# Designing a minibinder against 2-oxoacid ferredoxin oxidoreductase subunit alpha

An arginine projects from a helix of the target, the alpha subunit of a bacterial 2-oxoacid ferredoxin oxidoreductase, and the starting binder surrounds it with acidic and aromatic side chains.

Target sequence: MEHNEEGKPSESASNRQQQMEKRMRKIEQLLIESPVEANLQHEDADILYIGFISTKGAIQEGSNRLNQQGIKVNTIQIRQLHPFPTSVIQDAVNKAKKVVVVEHNYQGQLASIIKMNVNIHDKIENYTKYDGTPFLPHEIEEKGKIIATEIKEMV

Starting minibinder, 81 residues: SELERIVLNLRDLFRSENFDDAQEMREFFRMALGAVLKKYPNFFSRSQIRRLRYSADNVDSERDGMSFFALLYAIVARNNQ

Predicted starting complex, target first:
Amino acid sequence: MEHNEEGKPSESASNRQQQMEKRMRKIEQLLIESPVEANLQHEDADILYIGFISTKGAIQEGSNRLNQQGIKVNTIQIRQLHPFPTSVIQDAVNKAKKVVVVEHNYQGQLASIIKMNVNIHDKIENYTKYDGTPFLPHEIEEKGKIIATEIKEMV
Amino acid sequence: SELERIVLNLRDLFRSENFDDAQEMREFFRMALGAVLKKYPNFFSRSQIRRLRYSADNVDSERDGMSFFALLYAIVARNNQ
Repeated sequence: MEHNEEGKPSESASNRQQQMEKRMRKIEQLLIESPVEANLQHEDADILYIGFISTKGAIQEGSNRLNQQGIKVNTIQIRQLHPFPTSVIQDAVNKAKKVVVVEHNYQGQLASIIKMNVNIHDKIENYTKYDGTPFLPHEIEEKGKIIATEIKEMV
Repeated sequence: SELERIVLNLRDLFRSENFDDAQEMREFFRMALGAVLKKYPNFFSRSQIRRLRYSADNVDSERDGMSFFALLYAIVARNNQ
């Protein structure tokens, strides 16, 4: 253990604090590597996109385009539904003005599962395709622009 | 389950760390439990949380720490059924 210039026990207090910070980061890393892949850079997002498996590429690229345009977008891509990733989704929902569930299922089964597990109040809407074609980045981008306009009109 | 794996990974992290005293251990357990509860706020009952907090607050040795993980794992496994 290295002493400070004066040899005082302040090195022990500093080392203790550094060890606690390292341990917190290690704990957080273990929890972040979870059944979701998320981009949660905004504490006050305009839009949260939630997808499952096949929509990842479109959501990520479309959301990147929206963020570059100044629309604050977070994303969650769910990998596993059991156990449902309640805490990360609830936290992300709380930080967003609107939640858009992107899914191919016309009955909104992903949105229904989310609603059963988190408190979303009136924030959620479905964005679905029935024709079996994959979502494209420009479709995610255009949906986000429409929502951003709607948010401005509510203020 | 993911949470079962997280519990085992947190146990392994605990065993790999060098703690100066029991207070430093309790701080680790409070941080770990707090993070788990924040990430899974609807998974645990109030009585389960109380039991886990009591265990974390009373860690005085490595054995006590291992007892915390046994309790946490048992609760997670039970709640997954």

That arginine is target Arg23, and with Arg16 and Lys26 it forms a basic patch. Binder Glu17, in the loop after helix 1, makes salt bridges to target Arg23 and Lys26. Binder Asp21 pairs with target Arg16, and binder Glu24 with target Arg23. The same target helix offers a nonpolar strip of Met20, Met24, Ile27, Leu30 and Leu31, covered by binder Ile6, Leu10 and Leu13 from helix 1 and Phe28 and Met31 from helix 2.

All structures and binding changes here are computed, and none has been checked by experiment. Each mutant is built on the best design so far, called the template, and compared with it. Replacements always refer to the binder.

## The target helix and the binder surface around it

The binder is first altered by L13H, and its predicted grip on the target stays about as it was. Binder Leu13 rests on target Lys26, Ile27 and Leu30. Histidine gives up Ile27 but reaches target Arg23, hydrogen bonding to its backbone. Elsewhere, hydrogen bonds appear to target Thr86 and Ser87, while binder Glu17 loses its salt bridge to target Lys26. Gains and losses seem to cancel, and the template keeps leucine.

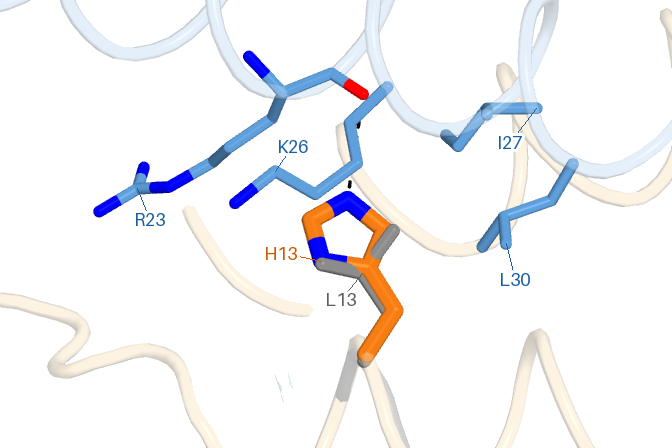
L13H beside target Arg23, Lys26, Ile27 and Leu30, with the old side chain in gray, the new one in orange and target residues in blue. Each close-up shows one of several predicted models, with close polar atoms joined by dashes; the discussion ignores those that don't recur across predictions.

Applied to the template, N42L is predicted to be neutral for binding. Binder position 42 lies in a loop where neither asparagine nor leucine makes lasting contact with the target, so the added nonpolar surface presumably has nothing to cover. The replacement is not kept.

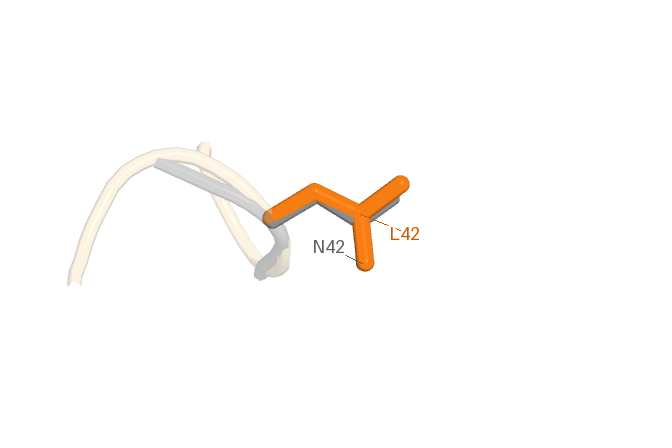
N42L in a binder loop, with no target residue near enough to show.

If E2K with F19M is tested, the mutant should come out behind the template. Binder Glu2, in helix 1, has no regular partner, whereas the loop residue Phe19 lies against target Arg23. The mutant cannot be placed reliably on the target. Losing an aromatic ring beside the arginine is a plausible cause, but the charge reversal at position 2 may also contribute.

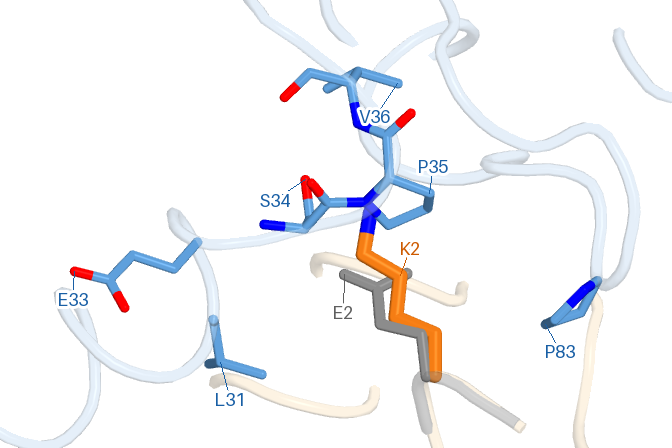
E2K with nearby target residues, including Leu31, Glu33, Pro35 and Pro83.

E17L weakens predicted binding to the target. Leucine might still lean on the stalk of target Arg23, as binder Glu17 does, but it cannot form the salt bridges to that residue and Lys26. No dependable bound arrangement emerges, which suggests that these charge pairs help to locate the loop.

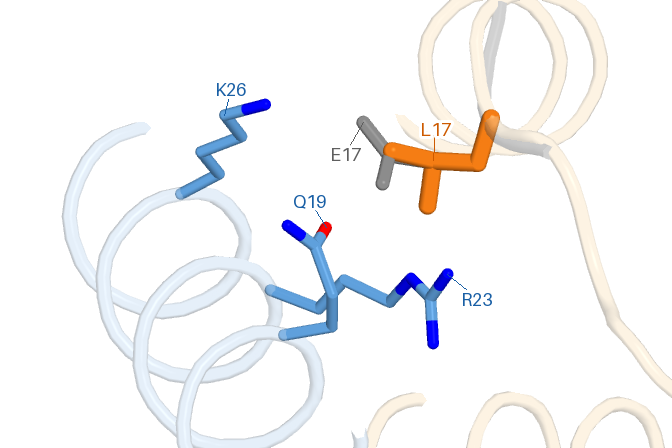
E17L next to target Gln19, Arg23 and Lys26.

If E2Q, L10R and F19W are introduced together, binding is expected to weaken. Binder Leu10 covers target Ile27 and Leu30, and arginine would bring a charge onto that nonpolar surface. Tryptophan also needs more room than binder Phe19 beside target Arg23. The mutant's position is uncertain, and no single replacement can be blamed.

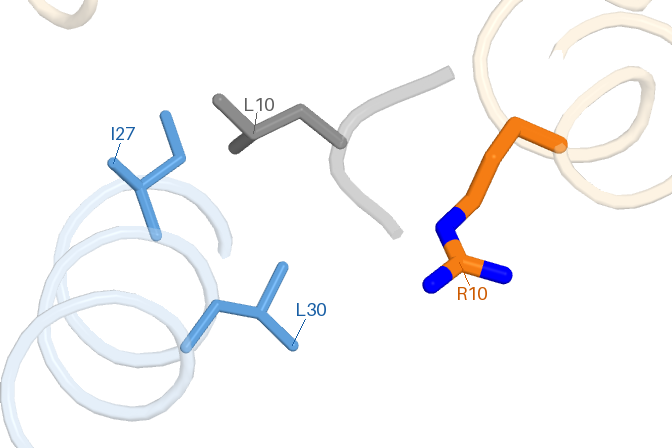
L10R facing target Ile27 and Leu30.

Introduced into the template, Y40R is a neutral change for modelled binding. Neither tyrosine nor arginine engages the target steadily from this binder loop, which probably explains why so different a side chain is tolerated. The starting design remains the template.

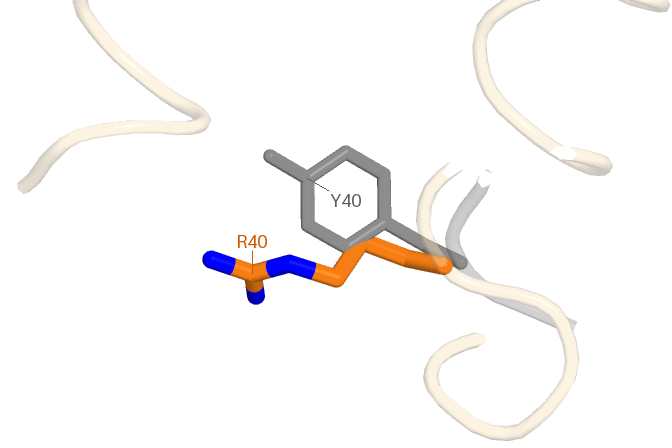
Y40R in a binder loop, with no target residue within drawing range.

## The basic patch and its nonpolar border

The binder is altered by L13K, E17D and P41A, and its predicted grip is loosened. The new contacts are unresolved, so any explanation rests on the old ones. Lysine puts a positive charge where binder Leu13 meets target Lys26, Ile27 and Leu30. Aspartate keeps the charge of binder Glu17 but may be too short to bridge target Arg23 and Lys26. Binder Pro41, in a loop, has no stable target contact to lose.

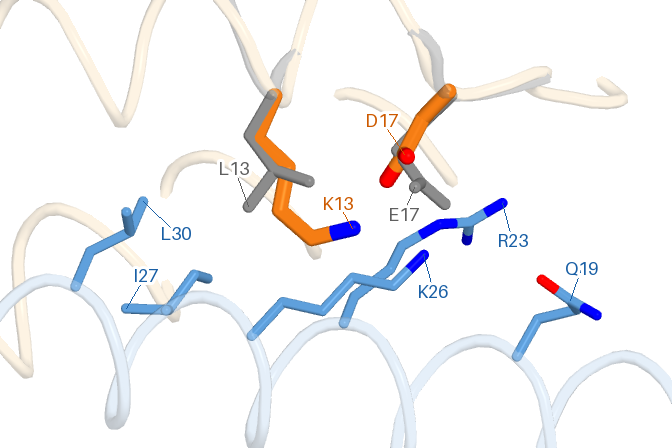
L13K and E17D along target Gln19, Arg23, Lys26, Ile27 and Leu30.

Applied alone, F28V is predicted to be detrimental to binding. Binder Phe28 reaches from helix 2 to target Arg23 and Ile27, where the basic patch meets the nonpolar strip. The mutant finds no convincing fit. Valine is probably too short to fill that space, and its branched β-carbon is less suited to a helix.

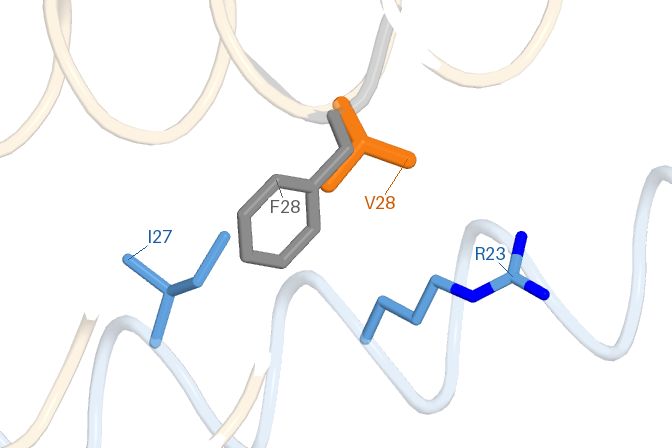
F28V opposite target Arg23 and Ile27.

A mutant carrying L13E, E24D and E27K is expected to fall behind the template. Glutamate replaces the nonpolar cover that binder Leu13 gives target Ile27 and Leu30. In helix 2, aspartate shortens the acid that pairs with target Arg23, and lysine reverses a charge that only grazes target Arg16 and Met20. Any of these could hurt, and the modelled complex is too uncertain to separate them.

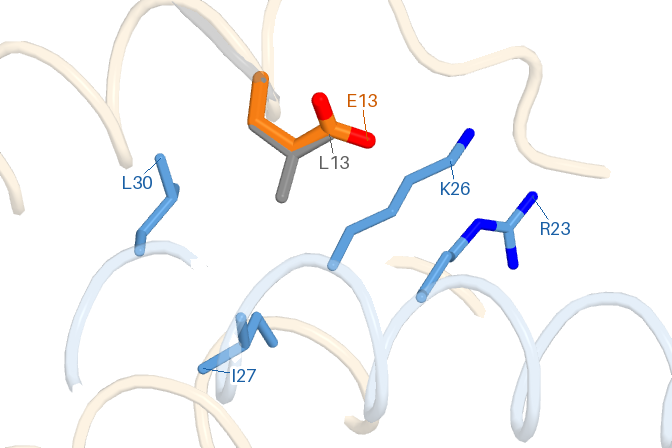
L13E among target Arg23, Lys26, Ile27 and Leu30.

L13M with E17V probably weakens binding, although this prediction is less firm. Methionine keeps binder position 13 nonpolar, while valine removes the charge that binder Glu17 presents to target Arg23 and Lys26. The mutant has no well-defined placement. Its outcome agrees with that of E17L, though an effect of the methionine cannot be excluded.

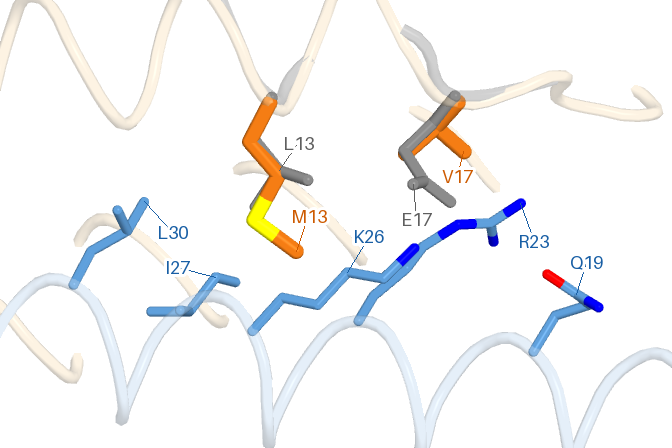
L13M and E17V beside target Gln19, Arg23, Lys26, Ile27 and Leu30.

If L13F, E17M and E24Q are introduced, the prediction is that binding will weaken. Both binder glutamates that pair with target Arg23 become neutral, and a bulkier ring takes the place of binder Leu13. The new contacts cannot be read with confidence, but the loss of salt bridges is a likely contributor. None of these mutants displaces the template.

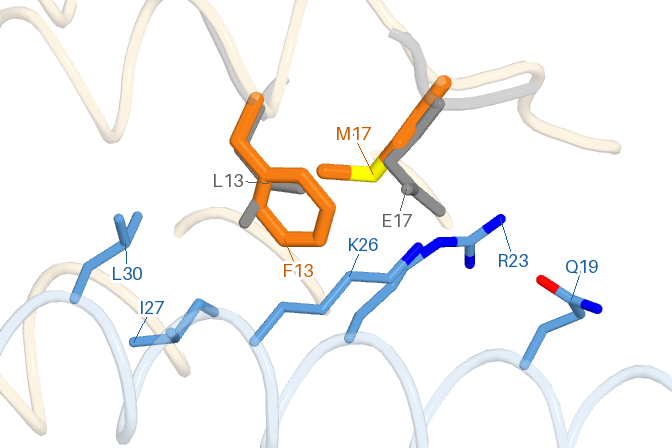
L13F and E17M near target Gln19, Arg23, Lys26, Ile27 and Leu30.

## Helix 1, the following loop and their neighbours

Introduced together, I6L, R15K and N18I are an improvement for predicted binding. Binder Ile6 touches target Leu31, while leucine reaches both Leu30 and Leu31. Binder position 15 stays free of steady contact, and position 18 keeps its hydrogen bond to target Arg23, which uses the binder's backbone and so needs no particular side chain. Binder Leu8 also meets target Val88, and binder Arg11 and Asp12 hydrogen bond to target Ser87 and the Thr86 backbone, respectively. Broader contact along helix 1 may explain the gain, although no replacement is isolated. All three enter the template.

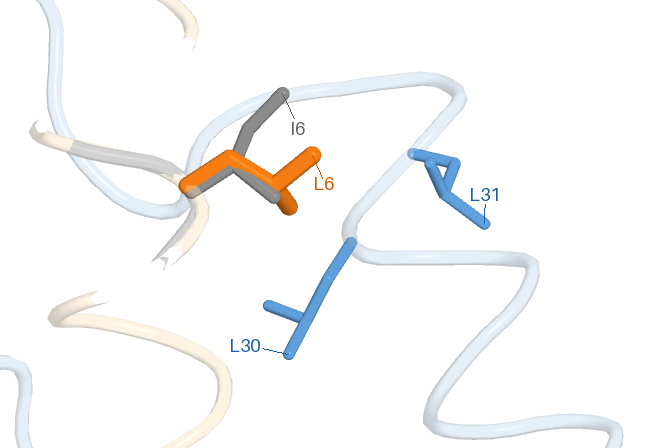
I6L beside target Leu30 and Leu31.

The new template is altered by L10V, which loosens its computed grip. Binder Leu10 spans target Ile27 and Leu30, but the shorter valine reaches only Leu30. Binder Leu8 and Asp12 also lose their packing against target Val88 and Ser87. Being nonpolar is apparently not enough at this position, where length seems to matter too.

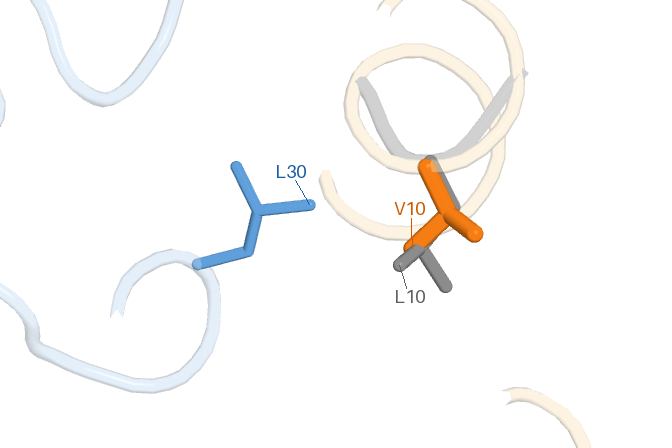
L10V next to target Leu30.

Applied to the template, E17F is predicted to harm binding. The ring lies against target Arg23 and Lys26, but the glutamate's salt bridges to them are gone. The binder shifts, bringing helix 1 onto target Gln80 and His82 and away from Ser87 and Val88. Taken with E17L, this suggests that nonpolar contact cannot stand in for charge at position 17.

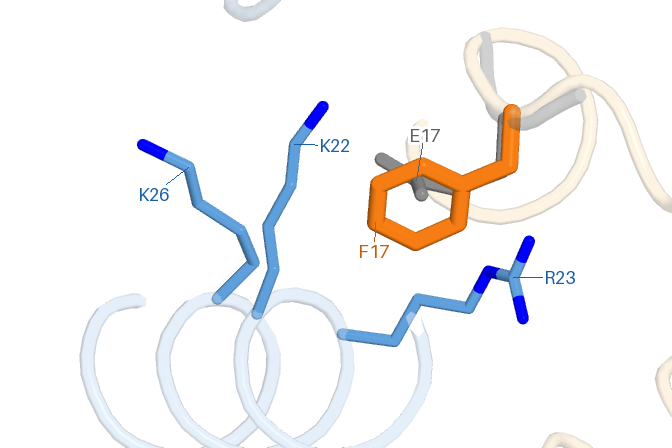
E17F with target Lys22, Arg23 and Lys26.

If F19A with F28P is tested, it should come out far behind the template. Alanine removes the ring that binder Phe19 lays against target Arg23. Proline removes the ring beside target Ile27 and, lacking a backbone NH, may also disrupt binder helix 2. No trustworthy complex is obtained, so lost packing and a damaged fold both remain possible causes.

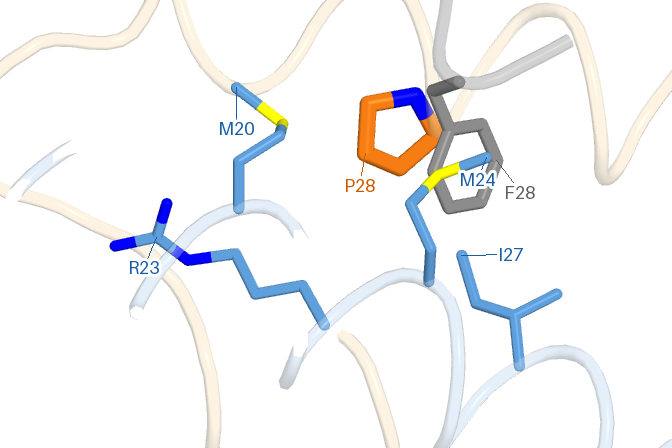
F28P with target Met20, Arg23, Met24 and Ile27.

D12E with F19L strengthens modelled binding. Binder Asp12 hydrogen bonds to target Thr86 and Ser87, whereas the longer glutamate lies against target Phe52 and Leu81 and hydrogen bonds to His82. Binder Leu19 still touches target Arg23. The binder shifts, so that its Leu8 leaves target Ser87 and Val88 for His82 and its Arg5 meets target His82 and Pro83. Glutamate's extra methylene may let it pack and hydrogen bond at once in this spot, although this mutant alone cannot divide the credit. Both replacements enter the template.

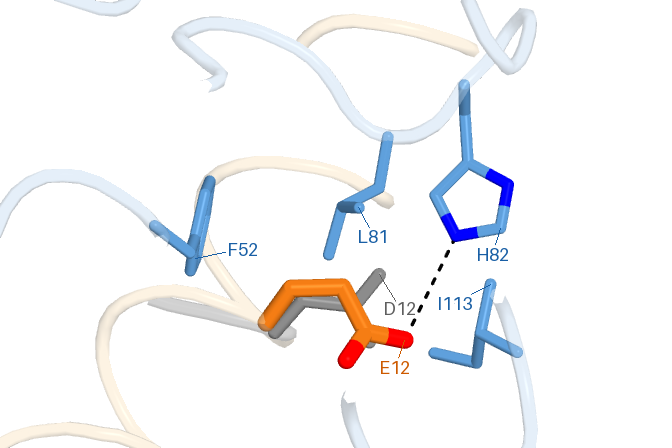
D12E among target Phe52, Leu81, His82 and Ile113.

If L13V, F28Y and K39R are introduced, binding is expected to weaken. In the template, binder Leu13 now contacts target Phe52 and Ile53 as well as Lys26, Ile27 and Leu30. Valine retains only Leu30 and Phe52. Binder Tyr28 keeps target Ile27 and adds Arg23, while position 39 only brushes target Leu31 either way. Binder Glu17 regains a salt bridge to target Arg23 but loses its hydrogen bond to Ser54, and binder Ile18 leaves target His104 and Thr133. Reduced packing at positions 13 and 18 is a plausible cause, and the template stands.

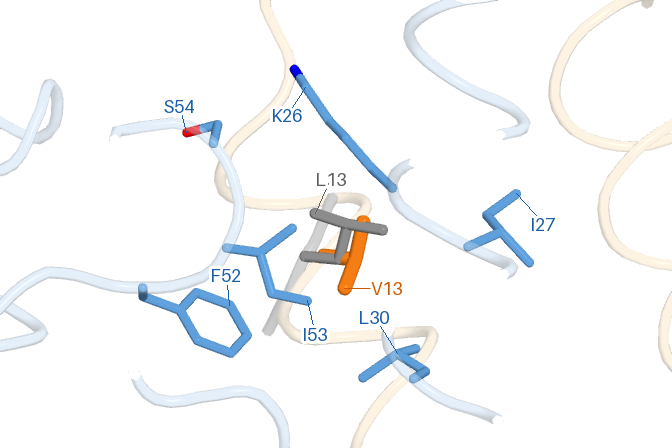
L13V with target Lys26, Ile27, Leu30, Phe52, Ile53 and Ser54.

Introduced together, N9Y, E17L and Q23S are a large setback for predicted binding. Binder Asn9 sits against target Leu30, Gln80 and His82 and hydrogen bonds to the backbone of Leu81 and His82, an arrangement that a bulky tyrosine is unlikely to reproduce. Leucine cannot make the polar links from binder Glu17 to target Lys26 and Ser54. Binder Gln23, in helix 2, has no consistent partner. The mutant settles into no clear position, perhaps because it loses polar anchors in both helix 1 and the loop.

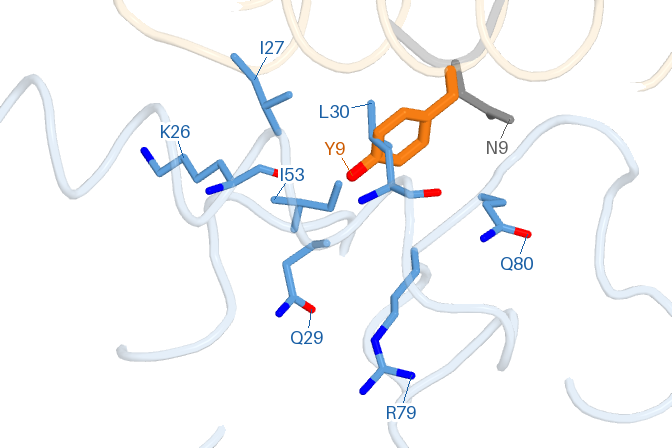
N9Y with surrounding target residues, including Leu30, Ile53, Arg79 and Gln80.

The binder is altered by L19F, and its predicted grip is tightened. Both leucine and the restored phenylalanine lie against target Arg23, but a flat aromatic face is generally the better partner for a guanidinium group. The surrounding loop also engages more fully. Binder Glu17 gains a salt bridge and Ile18 a backbone hydrogen bond to target Arg23, and binder Asp21 pairs with target Arg16, although binder Glu24 loses its packing against target Arg23. The replacement is kept. Since undoing F19L helps, the earlier gain appears to belong to D12E.

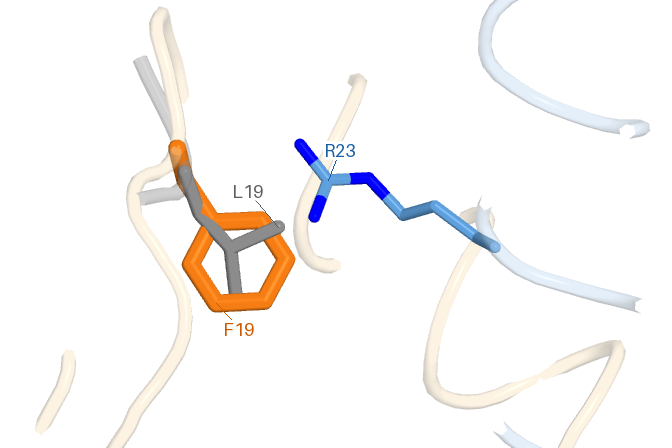
L19F against target Arg23.

## The whole interface

The L19F mutant is the best design overall. It differs from the start by I6L, D12E, R15K and N18I, is predicted to bind far better, and has a confidently modelled interface.

Final sequence: SELERLVLNLRELFKSEIFDDAQEMREFFRMALGAVLKKYPNFFSRSQIRRLRYSADNVDSERDGMSFFALLYAIVARNNQ

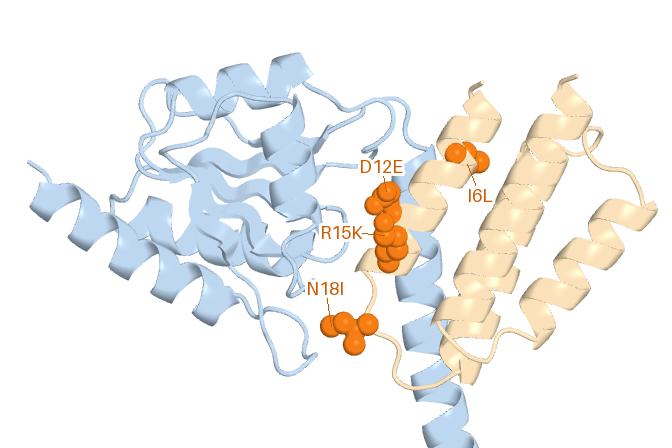
The final complex, with the target in pale blue, the binder in pale orange and the side chains that differ from the start as orange spheres.

The predictions favor a binder that meets target Arg16, Arg23 and Lys26 with acids and an aromatic ring. Single replacements support glutamate at binder position 17 and phenylalanine at 19. Binder Asp21 and Glu24 add salt bridges, though neither is tested alone.

Over the nonpolar strip, they favor side chains with enough reach: leucine at binder positions 10 and 13 and phenylalanine at 28, flanked by Leu6 and Met31. Histidine at 13 is tolerated in the starting design without a gain. Beside the strip, binder Asn9 and Glu12 supply hydrogen bonds to the target loop around His82, and binder Ile18 offers nonpolar surface to target His104 and Gly132 to Pro134.

The predictions argue against trading the acid at binder position 17 for a nonpolar group or shortening positions 10 and 28 to valine. With less certainty, because the evidence comes from combined replacements, they also disfavor charges at 10 and 13, a bulky ring at 9 and proline at 28. The replacements tried at binder positions 40 and 42, away from the interface, offer no predicted benefit.